The target is peptidyl-tRNA hydrolase.

Target sequence: MKMVVVIRNDLGMGKGKMVAQGGHAIIEAFLDAKRKNPRAVDEWLREGQKKVVVKVNSEKELIDIYNKARSEGLPCSIIRDAGHTQLEPGTLTAVAIGPEKDEKIDKITGHLKLL

Starting binder sequence: MSNETLREGLRFGVDFIRAMGEEFGFDPADVDAILAGMRRARTPEEVRRHAAILRAKAPEDPEMYNNFADDLEHLARAVERR

This is the structural model for those sequences.
């Protein structure tokens, strides 16, 4: 069982913003998981709550990852920037997926590089 | 959604922010300020209150504190819609 956080590296976000967006993504993915598959959450907690951070280099890649997670029925979240930075308001910045079995997660994100 | 579920979710946000803040070399005082209210919050209203505290600290580091305040406000709204 693991959770994966996917960050848009192409945006040039400052480190503070990356951490804020990633933290937001994890919280919302967890809330989605408690509703959709509380058993997977319990297994993930028992196994030590593995988290992996990976990157994409475009909005299209981020959306494709999110859509794949949705189509597989996996717990997930997608985060938009509120517009208090150099980014345009509503910019998609991060996705979190899981917790779920490693094999199911790897089918979606296994080709992405670590952040 | 229950207050305990939100508190559990916030705990994982705390763990992530602490780990990444350490990796990126954030000032421990800034990290402590960000996490303090997240550790205590149990309701969307308490999350919004913490966001307001962080926004009041924005003159110290506008980009750091406004980013976290924005995300906490967004989270509170998302929780209320669940």
């Amino acid at each position: 069982m693991k959770m994966v956080v996917v960050i848009r590296n192409d945006l040039g976000m400052g480190k503070g913003k990356m951490v804020a967006q990633g933290g937001h993504a994890i919280i919302e993915a967890f809330l989605d998981a408690k509703r959709k598959n509380p058993r997977a959450v319990d297994e993930w907690l028992r196994e030590g709550q593995k988290k992996v951070v990976v990157k994409v280099n475009s909005e299209k890649e981020l959306i494709d990852i999110y859509n794949k997670a949705r189509s597989e029925g996996l717990p997930c979240s997608i985060i938009r920037d509120a517009g208090h930075t150099q980014l345009e308001p509503g910019t998609l910045t991060a996705v979190a997926i899981g917790p779920e079995k490693d094999e199911k997660i790897d089918k979606i994100t296994g080709h992405l590089k670590l952040l | 959604m229950s207050n305990e579920t939100l508190r559990e979710g916030l705990r994982f946000g705390v763990d992530f922010i602490r780990a990444m803040g350490e990796e990126f070399g954030f000032d421990p005082a800034d990290v402590d300020a960000i996490l303090a209210g997240m550790r205590r919050a149990r309701t969307p209203e308490e999350v919004r209150r913490h966001a307001a505290i962080l926004r009041a600290k924005a003159p110290e580091d506008p980009e750091m504190y406004n980013n976290f305040a924005d995300d906490l406000e967004h989270l509170a709204r998302a929780v209320e819609r669940r």

All structures and effects on binding described here are computed predictions, not measurements.

## Round 1: G9L

With G9L, in helix 1, the binder is predicted to bind more tightly than the starting sequence. Gly9 only grazes the target's Ile27 and Phe30, whereas leucine packs against both and reaches Leu31. The added side chain probably covers a hydrophobic patch that glycine leaves open. This variant becomes the parent sequence.

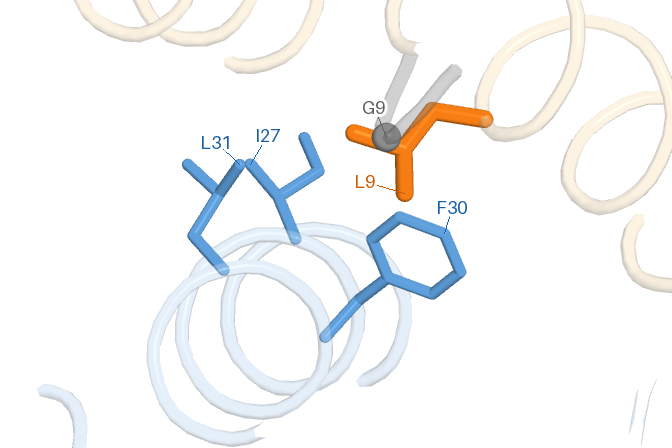
G9L beside target Ile27, Phe30 and Leu31, with the old side chain gray, the new one orange and target residues blue. Each close-up shows one of several predicted models, with close polar atoms joined by dashes; only those that persist from model to model count as bonds in the text.

## Round 2: E63R

Introducing E63R into helix 4 sharply lowers the predicted affinity. Glu63 lies against the target's Lys17, while the arginine variant cannot be placed reliably on the target. Putting a positive charge beside a lysine is a plausible cause, and Glu63 stays.

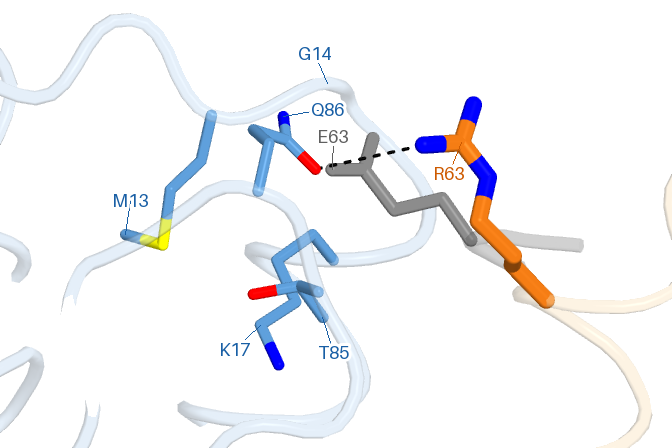
E63R with target Met13, Gly14, Lys17, Thr85 and Gln86.

## Round 3: F24H

For modelled binding, F24H in helix 1 is very harmful. Phe24 rests on the target's Lys15, Val19 and Leu115, and with histidine no dependable arrangement of the complex emerges. These neighbors offer aliphatic surface that probably suits a nonpolar ring better than a polar one. The edit is dropped.

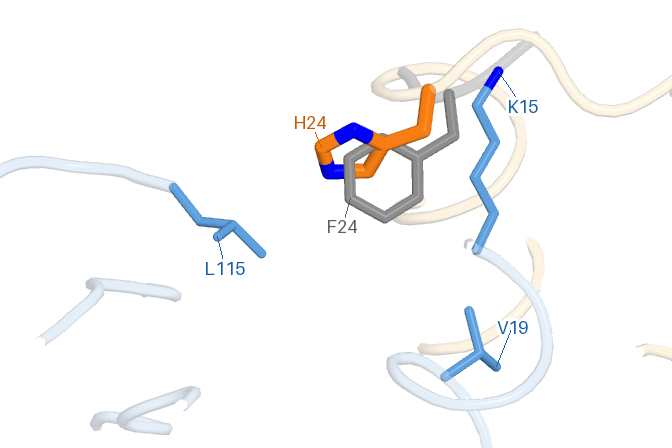
F24H with target Lys15, Val19 and Leu115.

## Round 4: F24Y

Applied to the parent sequence, F24Y is predicted to disfavor binding. Tyrosine still touches the target's Lys15 and Leu115 and forms hydrogen bonds with both, but it loses Val19. The new bonds apparently do not repay the lost nonpolar packing, so Phe24 is retained.

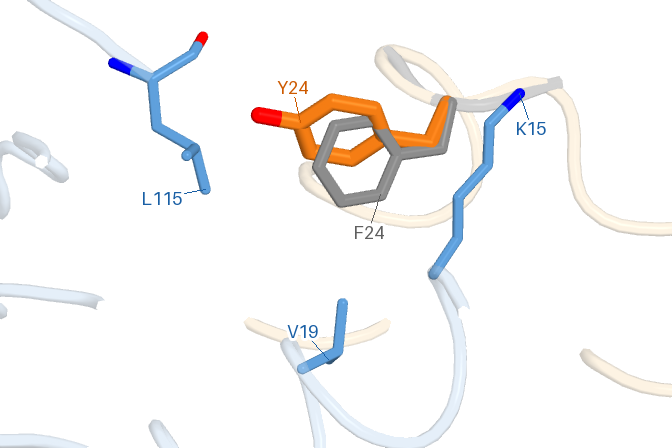
F24Y with target Lys15, Val19 and Leu115.

## Round 5: F26E

The computed binding outlook for F26E, in the loop after helix 1, is strongly negative. Phe26 covers the target's Lys15, Gly16 and Val19, whereas glutamate makes no lasting contact, despite the nearby lysine. This site seems to reward hydrophobic coverage more than a complementary charge, and the phenylalanine stays.

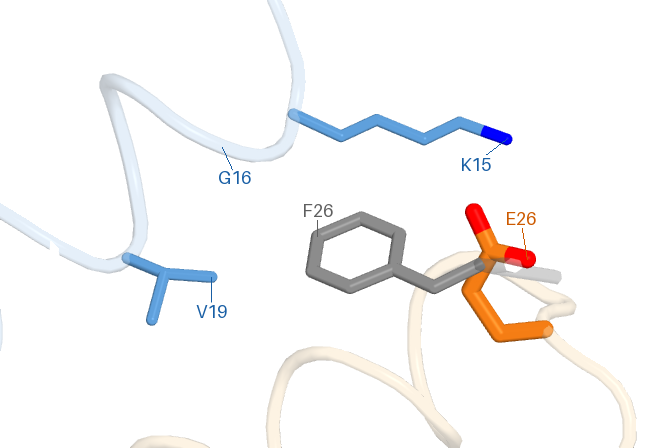
F26E with target Lys15, Gly16 and Val19.

## Round 6: R55N

R55N, in helix 3, is expected to give much looser binding than the parent sequence. Arg55 has no persistent contact with the target, and the variant's placement is uncertain, so contacts do not explain the loss. The arginine, which is kept, may support the binder's own fold.

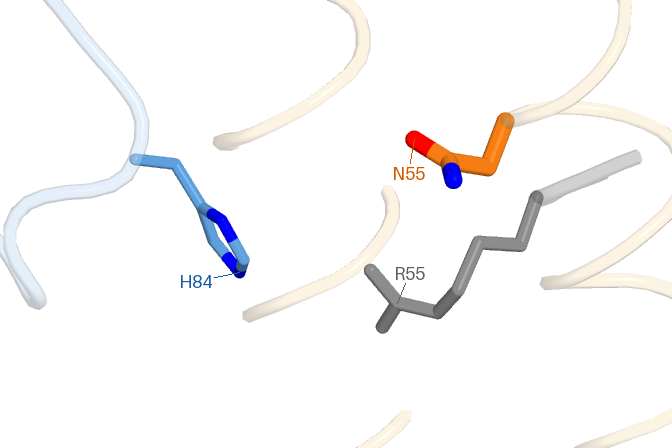
R55N near target His84, with the variant superimposed on the pose of the parent sequence.

## Round 7: D15A

Introducing D15A into helix 1 leaves the predicted affinity about the same. Aspartate and alanine both merely brush the target's Lys51, which suggests that the negative charge contributes little here. The parent sequence is unchanged.

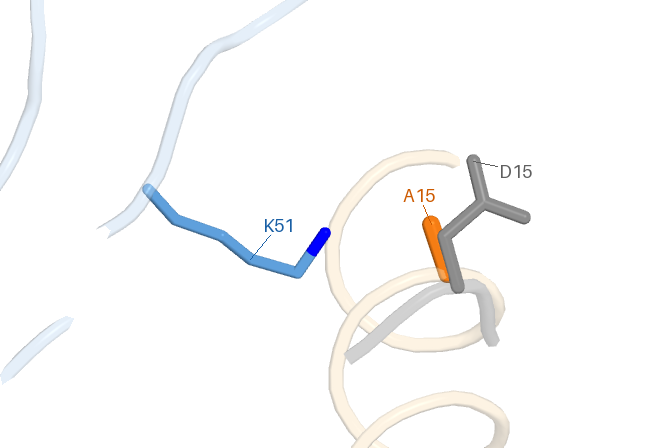
D15A beside target Lys51.

## Round 8: F12I

For predicted binding, F12I in helix 1 is beneficial. Phe12 contacts the target's Met3, Ile26, Trp44, Gln49 and Lys51. Isoleucine keeps Trp44 and exchanges the others for Phe30 and Leu45. A smaller, β-branched side chain may fit this part of the target more easily than a broad ring. The edit joins G9L in the parent sequence.

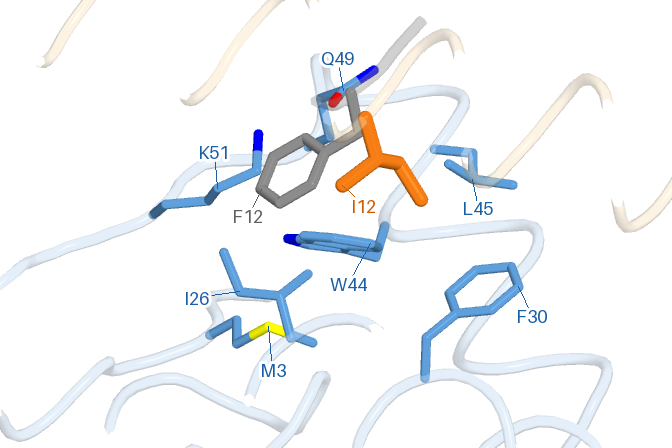
F12I among target Met3, Ile26, Phe30, Trp44, Leu45, Gln49 and Lys51.

## Round 9: H74I

Applied to helix 4 of the parent sequence, H74I is modelled as neutral for binding. His74 packs against the target's His24 and Ile27 and hydrogen-bonds to Glu28, while isoleucine retains only His24. The hydrogen bond thus appears dispensable, but with no gain from the edit, His74 remains.

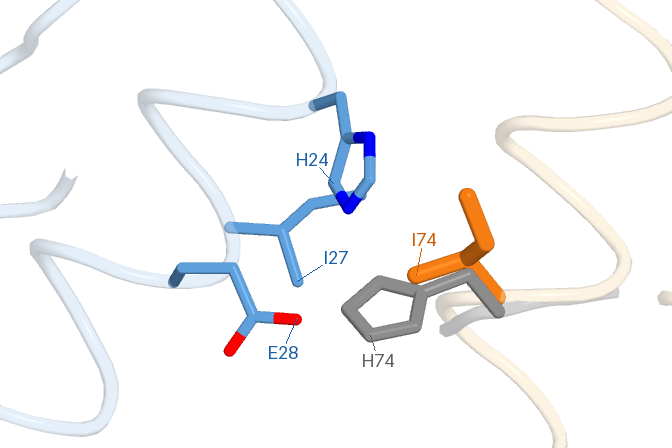
H74I with target His24, Ile27 and Glu28.

## Round 10: E8D

The predicted binding outlook for E8D, in helix 1, is neutral. Glu8 touches the target's Phe30 and Leu45 and forms a salt bridge with Lys34, but also lies near the like-charged Asp42. The shorter aspartate keeps only Leu45, so lost attraction and relieved repulsion may roughly cancel. The edit is not carried forward.

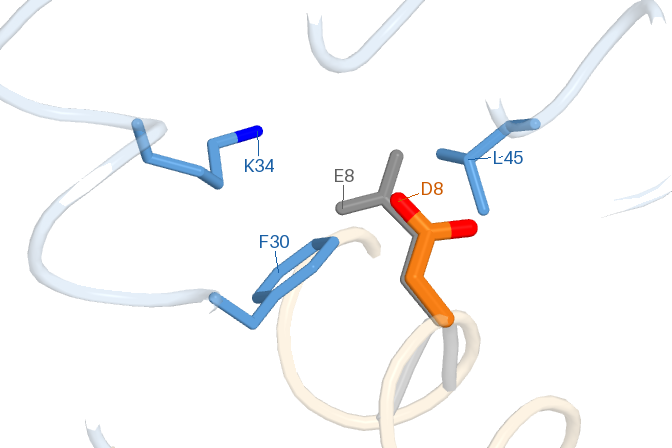
E8D with target Phe30, Lys34 and Leu45.

## Round 11: T5F

With T5F, early in helix 1, predicted binding is far looser than that of the parent sequence. Thr5 skims the target's Phe30, Leu31 and Lys34, and phenylalanine settles against Leu31 alone. The contacts do not account for so large a loss, although the bulky ring may disturb how the helix sits. Thr5 is kept.

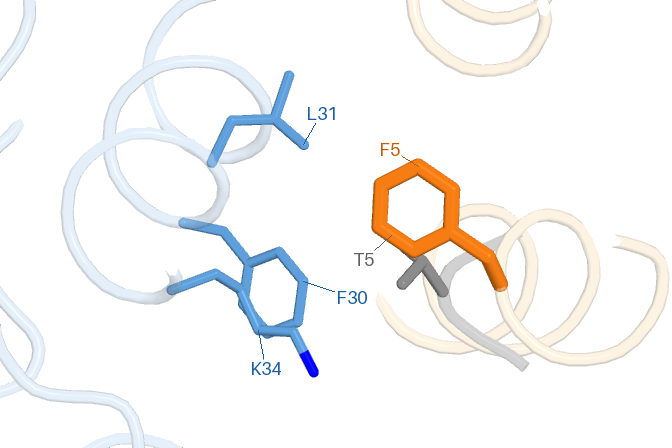
T5F with target Phe30, Leu31 and Lys34.

## Round 12: M64H

Introducing M64H into helix 4 greatly lowers the computed affinity. Either side chain makes only glancing contact with the target's Gly16, so the cause may be indirect. Among other shifts, the binder's Phe24 loses target Leu115 and the binder's Glu63 loses target Lys17. Met64 stays.

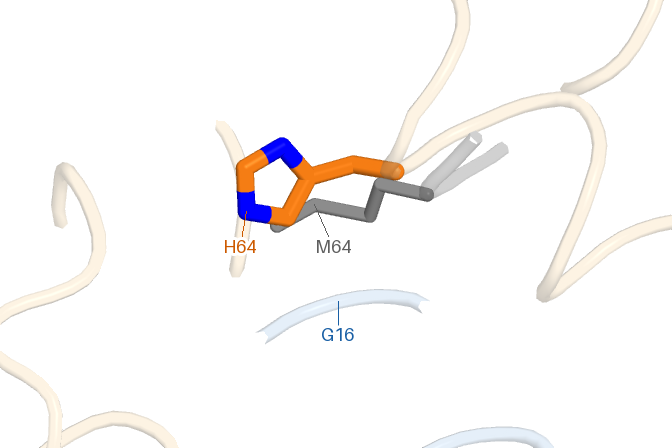
M64H beside target Gly16.

## Round 13: E8L

For modelled binding, E8L is inconsequential. Leucine preserves the packing of Glu8 against the target's Phe30 and Leu45, while giving up both the salt bridge to Lys34 and the repulsion from Asp42. As with aspartate, the bridge seems to bring little net benefit. The parent sequence keeps Glu8.

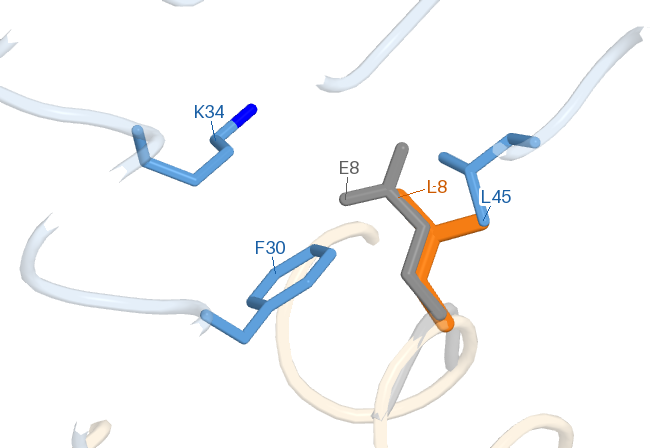
E8L with target Phe30, Lys34 and Leu45.

## Round 14: I12T

Applied to the parent sequence, I12T makes little difference to predicted binding. Threonine trades the packing of isoleucine against the target's Phe30, Trp44 and Leu45 for hydrogen bonds to Gln49 and Lys51. Both side chains are compact and β-branched, so shape may matter more than polarity at this mixed site. Ile12 is retained.

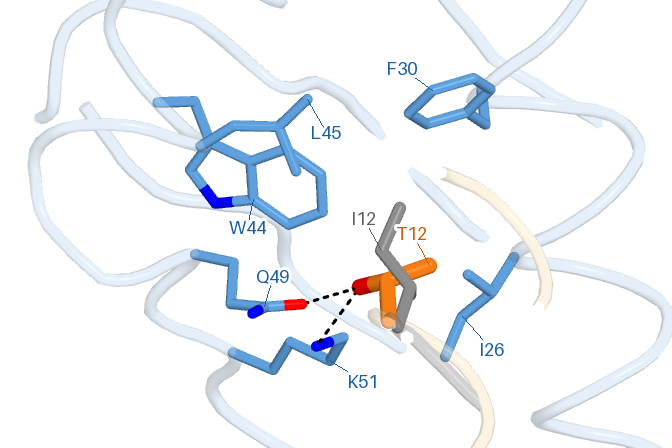
I12T among target Ile26, Phe30, Trp44, Leu45, Gln49 and Lys51.

## Round 15: R11Q

The computed binding outlook for R11Q, in helix 1, is neutral. Arginine and glutamine each just reach the target's Gln49, as befits a peripheral position with little to gain or lose. The edit is set aside.

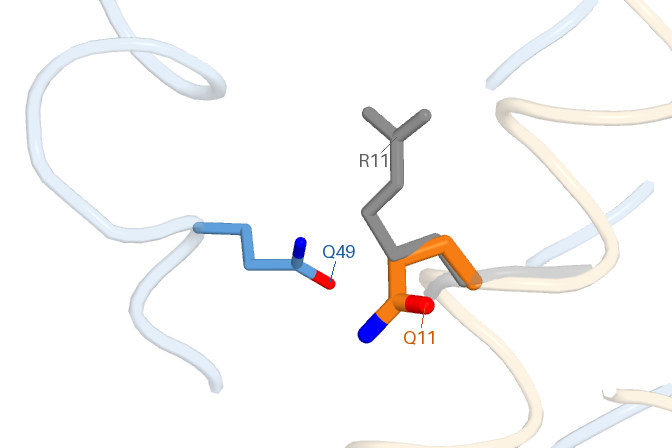
R11Q beside target Gln49.

## Round 16: D71L

D71L, in helix 4, is predicted to give tighter binding than the parent sequence. Asp71 lies against the target's Ala20 and His24, and leucine packs against Gly23 and His24. Glycine leaves room on the face of the target helix, which leucine can probably occupy without the cost of stripping water from a carboxylate. The edit enters the parent sequence.

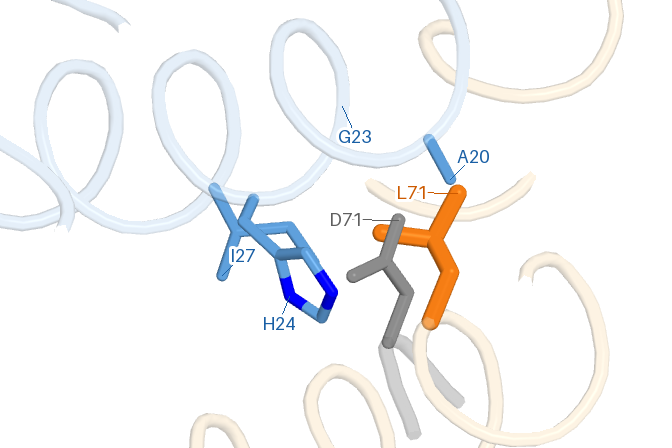
D71L with target Ala20, Gly23, His24 and Ile27.

## Round 17: F68D

Introducing F68D into helix 4 roughly preserves the predicted affinity. Phe68 spans the target's Gly16, Val19 and Ala20, whereas aspartate scarcely reaches Ala20. Neighbors may compensate, since the binder's Glu63 picks up target Gly16 and the binder's Asn67 picks up target Ala20. Phe68 remains.

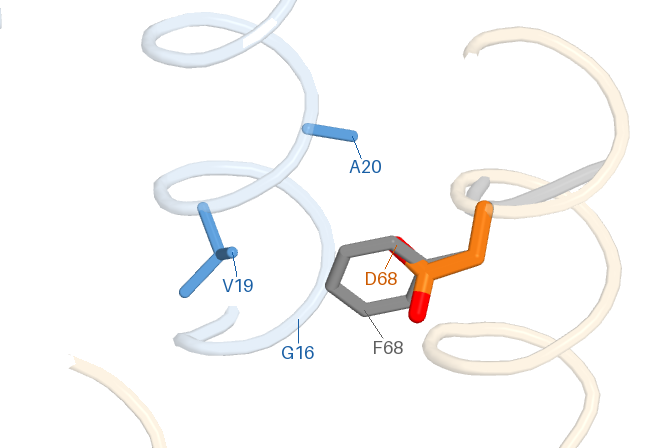
F68D with target Gly16, Val19 and Ala20.

## Round 18: R82Q

For predicted binding, R82Q at the binder's C-terminus is of little consequence. Arg82 sits near the like-charged Arg35 of the target, while glutamine rests on the target's Leu31. A chain end may be too mobile for either interaction to matter much, and the edit is not adopted.

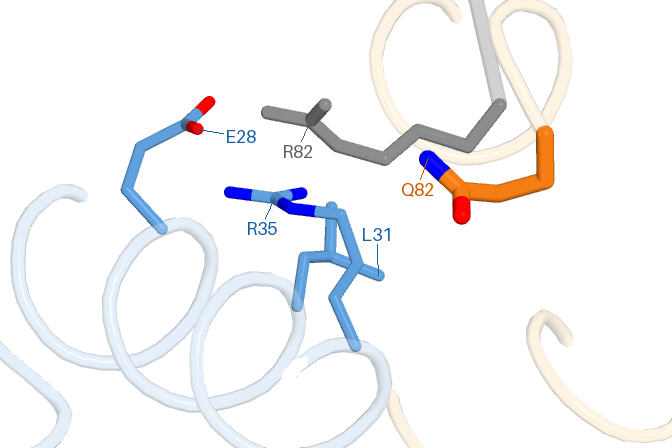
R82Q with target Glu28, Leu31 and Arg35.

## What the predictions favor

The best design of the series carries G9L, F12I and D71L. It is predicted to bind far better than the starting sequence, and its interface is modelled with confidence.

Final binder sequence: MSNETLRELLRIGVDFIRAMGEEFGFDPADVDAILAGMRRARTPEEVRRHAAILRAKAPEDPEMYNNFADLLEHLARAVERR

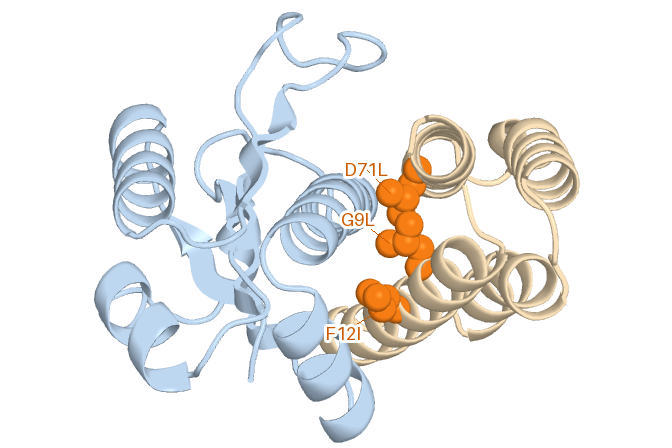
The final complex, with the target pale blue, the binder pale orange and the side chains that differ from the start as orange spheres.

The predictions favor a largely hydrophobic face, built from binder helices 1 and 4 and laid along the target helix that begins at Lys15. Leucine suits binder position 9, against target Ile27 and Phe30, and position 71, against target Gly23 and His24. Position 12 does better with compact isoleucine or threonine than with phenylalanine. Phenylalanine is the preferred residue of those tried at positions 24 and 26, around target Lys15 and Val19. The binder's Phe16, Met20 and Leu75 add further nonpolar packing, though no edit tests them.

The predictions argue against polar replacements at binder positions 24 and 26, and against reversing the charge of Glu63 beside target Lys17. They also favor keeping the binder's Thr5, Arg55 and Met64, where the substitutions tried are costly despite little or no direct contact. Binder positions 8, 11, 15, 68, 74 and 82 each tolerate the edits tried, which makes them the likeliest places to vary the sequence without losing predicted affinity.